Designing a minibinder against a STAS/SEC14 domain-containing protein

Target, from Cytophagales: MLTVAANERYDLKCDLNKNRMFITIKGLWKSKEGYLEDLEDACRKMQSGFTIHVDLTSMKPCGDIGIVHEHAQNTLMRYGLANTAEVQEDRALLRLTMAKYSDKSGMKKRVFFSHAEAEQWLDSLAK

Starting binder, 88 residues: GVKFFIEKGKDGKEFLVVELYDPDKKDYVPLLAYLTTKEGIKKALKYVKELYKEMEENKDDEEIREYLEKFGPEIKETIKKLEELLKQ

A model of the two together, with the target as the first chain:
């Protein structure tokens, strides 16, 4: 496991054996100078067809993060991202159901309430 | 609305994928996933039941009421299908 970035706002780590990036978002997610550069550095360590495990269980929602999110998705897709497992807390049932959300990146994403199940799903697709 | 399908990985593991209707795309979008075990099916069933209950408790809201009118029967059928799946 290689650590590309670790700070109070996010962690970016790479498992070269699994060809998997691990992204943890910590606390209040807003304008994050350096994140897109760190993300691209992490992407450069991946092979095309890589997967990501995104941990959002510690993220607090804040303002408009759509522009940063879109740029991050485009960078990931450009480097050959295949599948995304996103882990969230399970208390957002109605919000998730009633959300009007369009994903322009074409990213294949699944949301889990368990890190273990997220990893099992990503492993099931890598074989 | 709320539907589900079973997705099988290359290693044979099965995942129950919950789809939600996206009105902007006019189509169902797969979103939530559970490992298709007895426990995973129970969690998916709990999610859909709690969703339906929350919508009924908030049907004074016009948007929620209209959603229930359009998709309520489908959500109930999905609950029934999950209950049947759990008995297998």
């Amino acid at each position: 496991m290689l650590t590309v970035a670790a700070n109070e706002r996010y962690d970016l780590k790479c498992d070269l054996n699994k060809n998997r990036m691990f992204i943890t978002i910590k606390g209040l997610w807003k304008s994050k100078e350096g994140y897109l550069e760190d993300l691209e550095d992490a992407c450069r360590k991946m092979q095309s067809g890589f997967t990501i495990h995104v941990d959002l269980t510690s993220m607090k929602p804040c303002g408009d993060i759509g522009i940063v999110h879109e740029h991050a998705q485009n960078t990931l897709m450009r480097y050959g991202l295949a599948n995304t497992a996103e882990v969230q807390e399970d208390r957002a049932l109605l919000r998730l159901t009633m959300a009007k959300y369009s994903d322009k990146s074409g990213m294949k994403k699944r949301v889990f309430f368990s890190h273990a199940e997220a990893e099992q799903w990503l492993d099931s697709l890598a074989k | 609305g709320v539907k589900f399908f079973i997705e099988k990985g290359k290693d044979g593991k099965e995942f129950l994928v919950v789809e939600l209707y996206d009105p902007d795309k006019k189509d169902y979008v797969p979103l939530l996933a559970y490992l298709t075990t007895k426990e995973g099916i129970k969690k998916a069933l709990k999610y859909v039941k709690e969703l339906y209950k929350e919508m009924e408790e908030n049907k004074d809201d016009e948007e929620i009421r209209e959603y229930l009118e359009k998709f309520g029967p489908e959500i109930k059928e999905t609950i029934k299908k999950l209950e049947e799946l759990l008995k297998q």

The site centres on a target strand, Lys108 to Phe112, and the adjoining Phe113. The binder's third strand pairs with it through backbone hydrogen bonds to target Val111. On one side, the binder's sheet meets the target helix bearing Glu117, Gln120, Trp121 and Ser124. On the other, the binder's helices meet the region around target Leu93.

All structures and binding effects here are computed, not measured. Each variant is compared with its parent, the best design so far. Residues belong to the binder unless marked as the target's.

1. Q: Leu32, on the third strand, rests against target Val111 and Phe113, while loop residue Thr36 has no lasting target contact. What's the binding verdict on Leu32 to Ile with Thr36 to Ala?

A: Favorable: much stronger predicted binding, and this variant becomes the parent. Ile32 keeps both contacts and adds target Phe112. The binder shifts, and Tyr47 trades a hydrogen bond to target Thr97 for packing against target Arg95 and Phe113. Isoleucine's branched shape suits strands and may improve the fit, but neither replacement is tested alone.

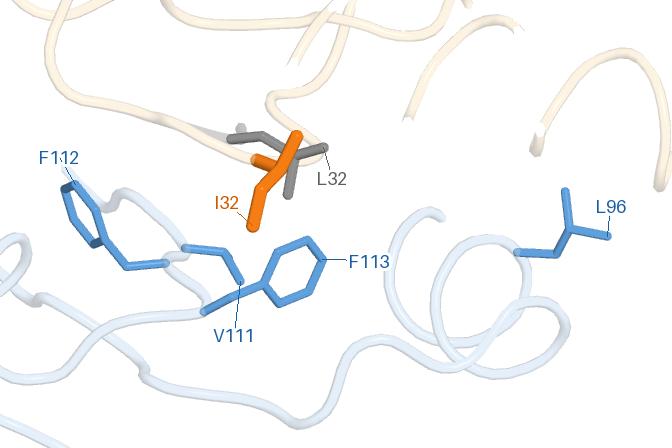
Leu32 to Ile beside target Leu96, Val111, Phe112 and Phe113, with the old side chain gray, the new one orange and target residues blue. In every panel, a dashed line is a polar contact in that particular model; the text follows the consensus of the predictions, so the two can differ.

2. Q: Leu35, on the third strand, touches target Glu117 and makes a backbone hydrogen bond to it. Does Leu35 to Val leave binding unchanged?

A: Yes, predicted binding is about the same, so the parent stays. Val35 keeps both interactions, probably because neither needs leucine's extra length. Elsewhere, Phe15 reaches target Ser124 and Glu63 forms a salt bridge with target Lys100, without evident benefit.

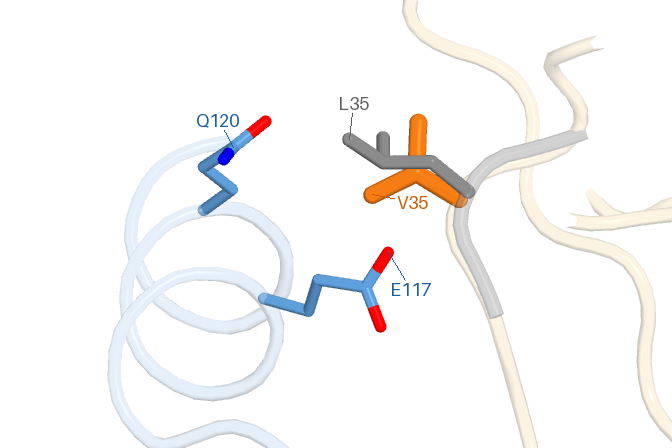
Leu35 to Val beside target Glu117 and Gln120.

3. Q: On the second strand, Lys13 touches target Gln120, and Phe15 lies against target Phe112, Gln120 and Trp121. Is Lys13 to Tyr with Phe15 to Asn likely to hurt the interaction?

A: Yes, it is predicted to hurt badly, and the parent is kept. The variant has no reliable placement on the target. A small polar asparagine probably cannot reproduce phenylalanine's aromatic packing, though Tyr13 may contribute.

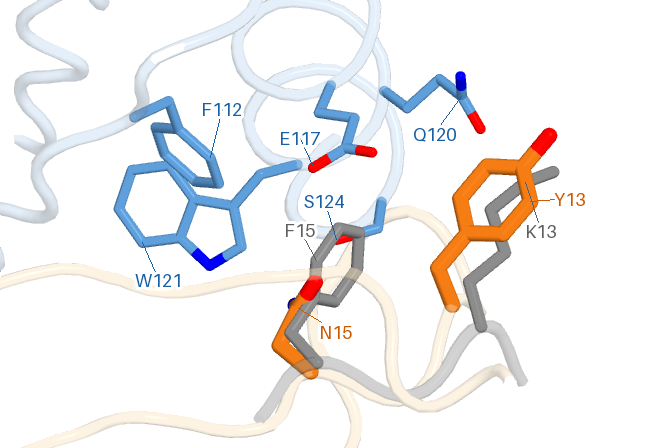
Phe15 to Asn and Lys13 to Tyr, overlaid on the parent's pose, with target Phe112, Gln120 and Trp121.

4. Q: Phe5, on the first strand, grazes target Arg110. Glu50, on the first helix, forms a salt bridge with target Arg95 but sits near the like charge of target Asp90. What's the verdict on Phe5 to Tyr with Glu50 to Trp?

A: Unfavorable: much weaker predicted binding, so neither is kept. No dependable bound structure emerges. Losing the salt bridge and adding a bulky ring may outweigh any relief from repulsion, although Tyr5's share is unknown.

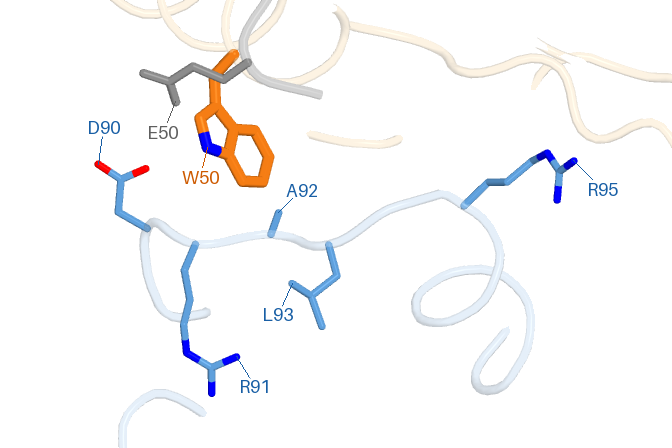
Glu50 to Trp near target Asp90, Ala92 and Arg95.

5. Q: Tyr34, on the third strand, leans against target Phe113. Does Tyr34 to Lys leave binding unchanged?

A: No, predicted binding falls sharply, and Tyr34 stays. Lys34 forms a salt bridge with target Glu117 but leaves target Phe113. Ile32 also loses target Val111, and Lys13 loses target Gln120. Aromatic packing appears to be worth more here than the new charge pair.

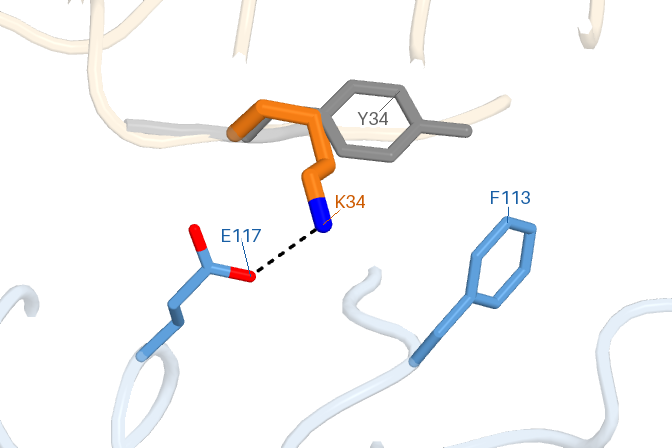
Tyr34 to Lys with target Phe113 and Glu117.

6. Q: Ile32 contacts target Val111, Phe112 and Phe113. Its neighbour Ala33 pairs with the backbone of target Val111 and touches target Phe112. Is Ile32 to Leu with Ala33 to Leu likely to hurt?

A: Yes, a large loss is predicted, and both are dropped. The binder's position becomes uncertain. Leu33 may crowd the closely paired strands, but returning to Leu32 could also undo some of the earlier gain.

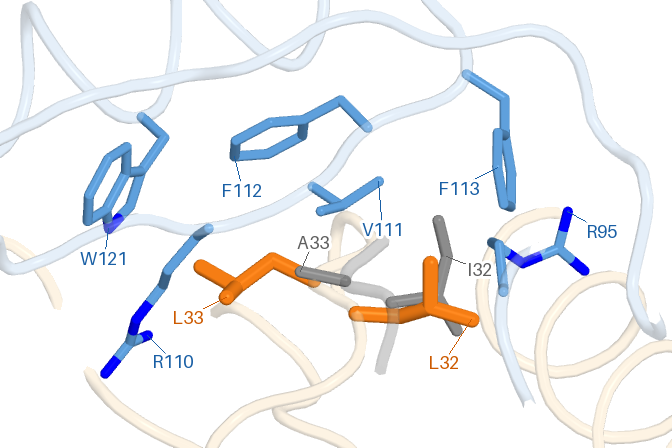
Ala33 to Leu and Ile32 to Leu among target Arg110, Val111, Phe112, Phe113 and Trp121.

7. Q: Ile32 sits along target Val111, Phe112 and Phe113. What's the verdict on Ile32 to Trp alone?

A: Unfavorable: far weaker predicted binding, so Ile32 remains. The variant finds no convincing fit. Tryptophan is probably too large to sit here while the strands stay paired.

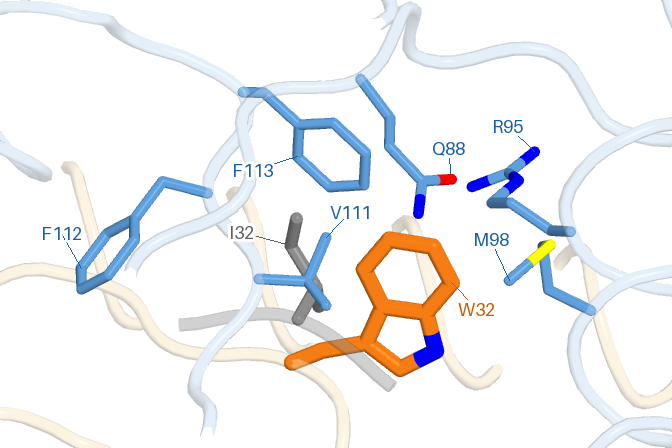
Ile32 to Trp among target Arg95, Met98, Val111, Phe112 and Phe113.

8. Q: Gly9, on the first strand, just brushes target Ser124, while Ile32 covers target Val111, Phe112 and Phe113. Does Gly9 to Gln with Ile32 to Glu leave binding unchanged?

A: No, computed binding drops steeply, and the parent stands. New contacts cannot be assigned with confidence. Placing a charge against this hydrophobic patch is probably costly, and losing glycine's flexibility could also matter.

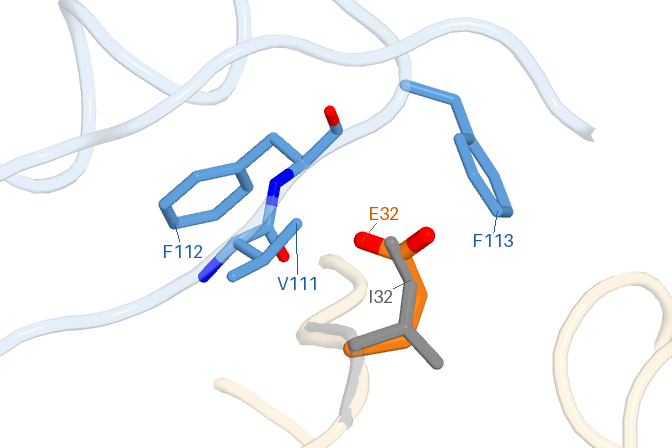
Ile32 to Glu, overlaid on the parent's pose, with target Val111, Phe112 and Phe113.

9. Q: Lys13 touches target Gln120, third-strand Pro30 skims target Lys109 and Arg110, and first-helix Tyr47 rests on target Arg95 and Phe113. Is combining Lys13 to Glu, Pro30 to Arg and Tyr47 to Phe likely to hurt?

A: Yes, the predicted interaction is much weaker, and none is carried forward. The bound arrangement is unclear. Arg30 would bring positive charge to an already positive target strand, a plausible cause that this combination cannot isolate.

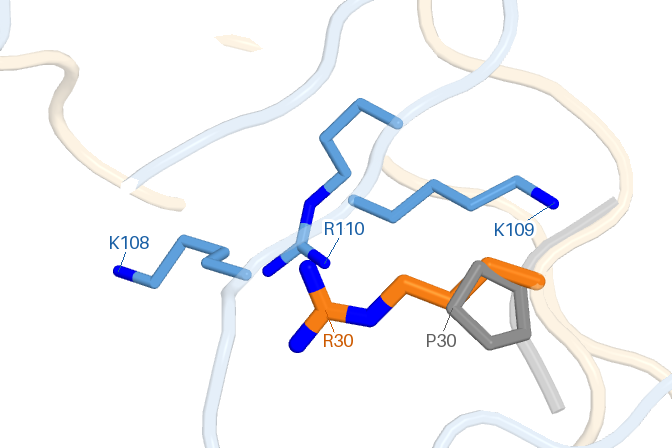
Pro30 to Arg, overlaid on the parent's pose, with target Lys108, Lys109 and Arg110.

10. Q: Loop residue Asp11 touches target Ser124, Tyr47 meets target Arg95 and Phe113, and second-helix Ile75 has no regular target contact. What's the verdict on Asp11 to Asn, Tyr47 to Phe and Ile75 to Leu?

A: Favorable: stronger predicted binding, and all three enter the parent. Asn11 keeps its contact, Phe47 adds target Ala92, and Leu75 stays off the interface. Lys13 now hydrogen-bonds to target Gln120, while Glu50 and Glu54 lose salt bridges to target Arg95. The ring may settle better without its hydroxyl, though the credit cannot be divided. The result also suggests that Phe47 alone does not explain the loss in variant 9.

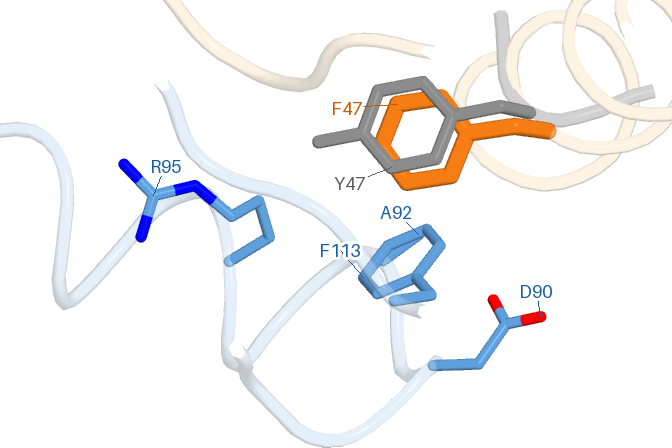
Tyr47 to Phe with target Asp90, Ala92, Arg95 and Phe113.

11. Q: Lys13 hydrogen-bonds to target Gln120. Does Lys13 to Ile leave binding unchanged?

A: Yes, the prediction is essentially unchanged, and Lys13 is retained. Ile13 only grazes target Gln120, and Phe15 loses target Ser124. The hydrogen bond seems to add little, perhaps because water can substitute for it.

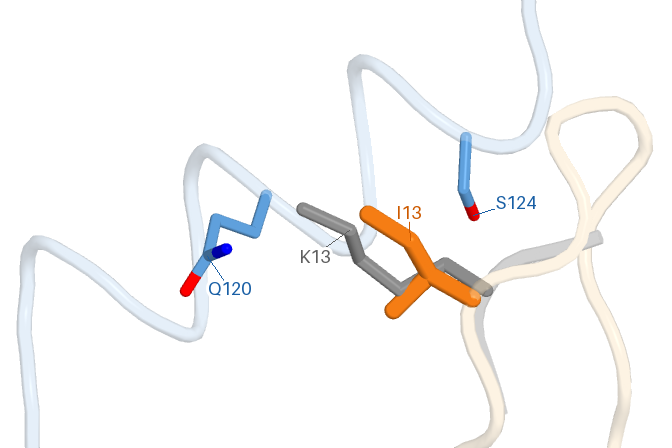
Lys13 to Ile near target Gln120 and Ser124.

12. Q: First-strand Glu7 forms salt bridges with target Lys108 and Arg110 and a hydrogen bond to target Trp121. Third-strand Leu31 meets target Arg95 through packing and a backbone hydrogen bond, and Ile32 spans target Val111 to Phe113. Is combining Glu7 to Asp, Leu31 to Met and Ile32 to Ser likely to hurt?

A: No, binding is expected to stay about the same, and the parent is kept. Asp7 holds only target Arg110, Met31 preserves leucine's interactions, and Ser32 touches only target Phe113. Pro30 gains packing against target Lys109. The contacts do not explain why the losses cost so little, but position 32 seems to tolerate a small neutral side chain in this combination.

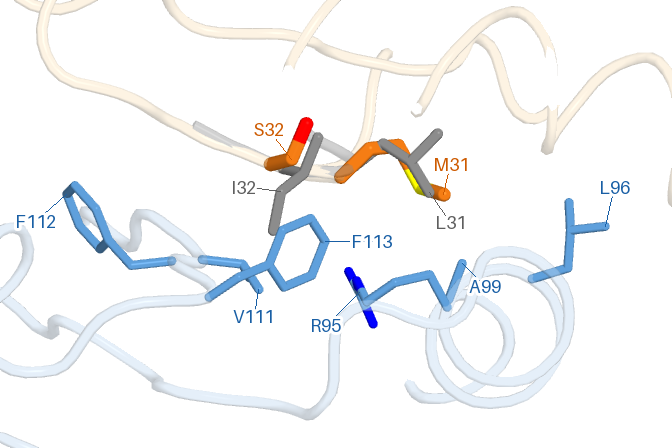
Leu31 to Met and Ile32 to Ser with target Arg95, Val111, Phe112 and Phe113.

13. Q: Phe15 lies against target Gln120, Trp121 and Ser124, and Leu31 has its packing and backbone hydrogen bond with target Arg95. What's the verdict on Phe15 to Tyr with Leu31 to Pro?

A: Unfavorable: much weaker modelled binding, so both are set aside. No trustworthy complex results. Proline lacks a backbone NH and may distort the pairing strand, while the added hydroxyl of Tyr15 could also fit poorly.

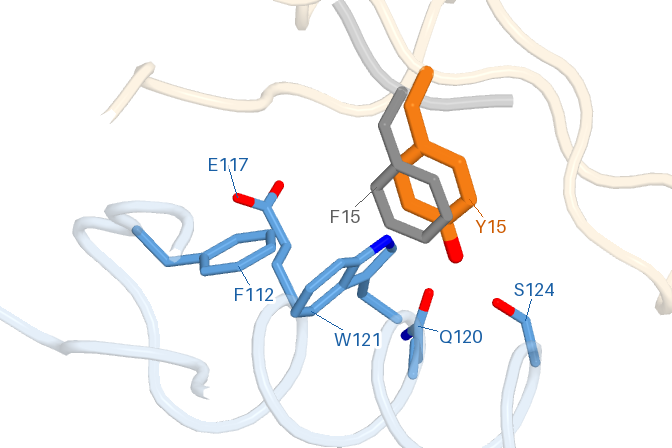
Phe15 to Tyr with target Phe112, Gln120, Trp121 and Ser124.

14. Q: Glu74, on the second helix, makes no persistent target contact. Does Glu74 to Asp leave binding unchanged?

A: No, predicted binding goes up, and this variant becomes the parent. Asp74 also stays clear of the target. Elsewhere, Glu19 gains a salt bridge with target Arg110, Pro30 meets target Lys109, and Glu50 meets target Ala92. The effect is presumably indirect, and the contacts do not show how it arises.

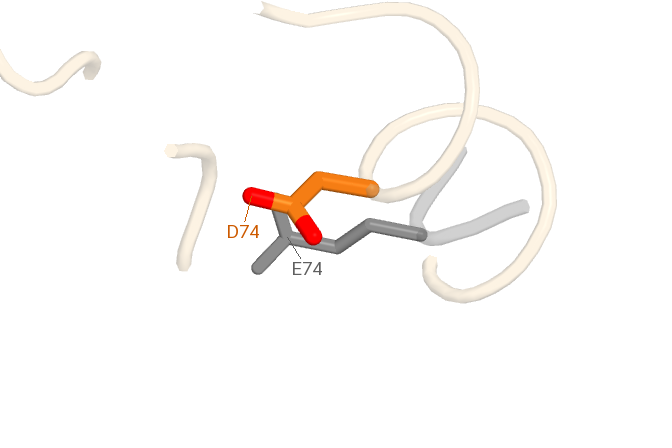
Glu74 to Asp, with no target residue near enough to draw.

15. Q: Leu31 engages target Arg95, Leu35 touches target Glu117 and Gln120, and second-helix Ile64 touches target Leu93. Is combining Leu31 to Trp, Leu35 to Ser and Ile64 to Phe likely to hurt?

A: Yes, predicted binding is far weaker, and the parent stays. Trp31 leaves target Arg95 and pairs with the backbone of target Val111. Ser35 hydrogen-bonds to target Glu117 but leaves target Gln120, and Phe64 keeps target Leu93. Pro30 loses its backbone hydrogen bond to target Arg95, and Glu19 loses its salt bridge. The larger rings may force a poorer fit despite some new contacts, but no single replacement can be blamed.

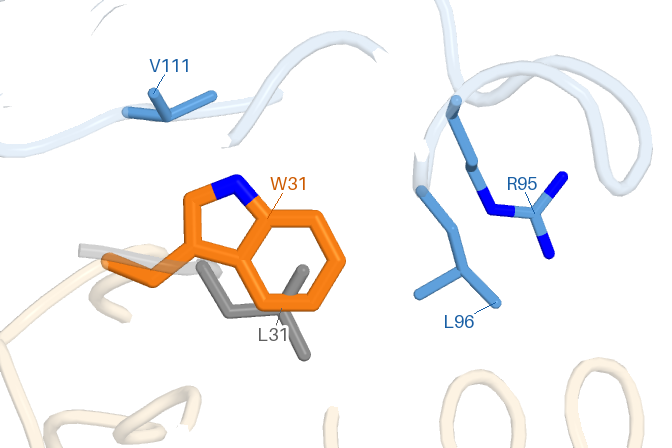
Leu31 to Trp with target Arg95, Leu96 and Val111.

16. Q: Phe15 contacts target Gln120, Trp121 and Ser124, loop residue Lys25 touches target Ser102, and Phe47 contacts target Ala92, Arg95 and Phe113. What's the verdict on Phe15 to Ser, Lys25 to Asn and Phe47 to Met?

A: Unfavorable: a large predicted loss, and none is adopted. The binder cannot be placed reliably. Removing aromatic packing on both sides of the paired strands is a likely reason, though Asn25 may play a part.

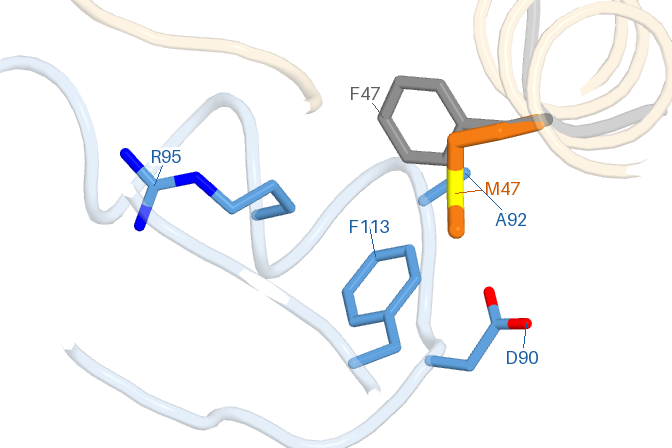
Phe47 to Met, overlaid on the parent's pose, with target Asp90, Ala92, Arg95 and Phe113.

The best design overall is variant 14. It carries Asp11 to Asn, Leu32 to Ile, Thr36 to Ala, Tyr47 to Phe, Glu74 to Asp and Ile75 to Leu. It is predicted to bind far better than the start, with a confidently modelled interface.

Its sequence: GVKFFIEKGKNGKEFLVVELYDPDKKDYVPLIAYLATKEGIKKALKFVKELYKEMEENKDDEEIREYLEKFGPDLKETIKKLEELLKQ

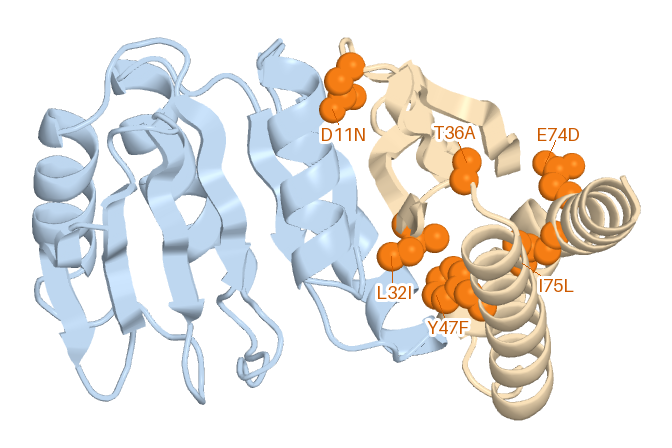
The whole final complex, with the target pale blue, the binder pale orange and side chains that differ from the start as orange spheres.

For this target, the predictions favor a binder strand paired with target Val111 and flanked by hydrophobic packing. On that strand, they favor a medium-sized nonpolar residue at 31, isoleucine at 32, a small residue at 33 and an aromatic ring at 34 against target Phe113. Phenylalanines at 15 and 47 cover the target helices on either side. Acidic residues at 7 and 19 complement target Arg110, while position 13 accepts isoleucine and position 35 accepts valine.

The clearest replacements to avoid, each predicted to be harmful alone, are tryptophan at 32 and lysine at 34. With less certainty, because they come in combinations, the predictions also disfavor arginine at 30, proline or tryptophan at 31, negative charge at 32, added bulk at 33 or 50, and small polar residues at 15.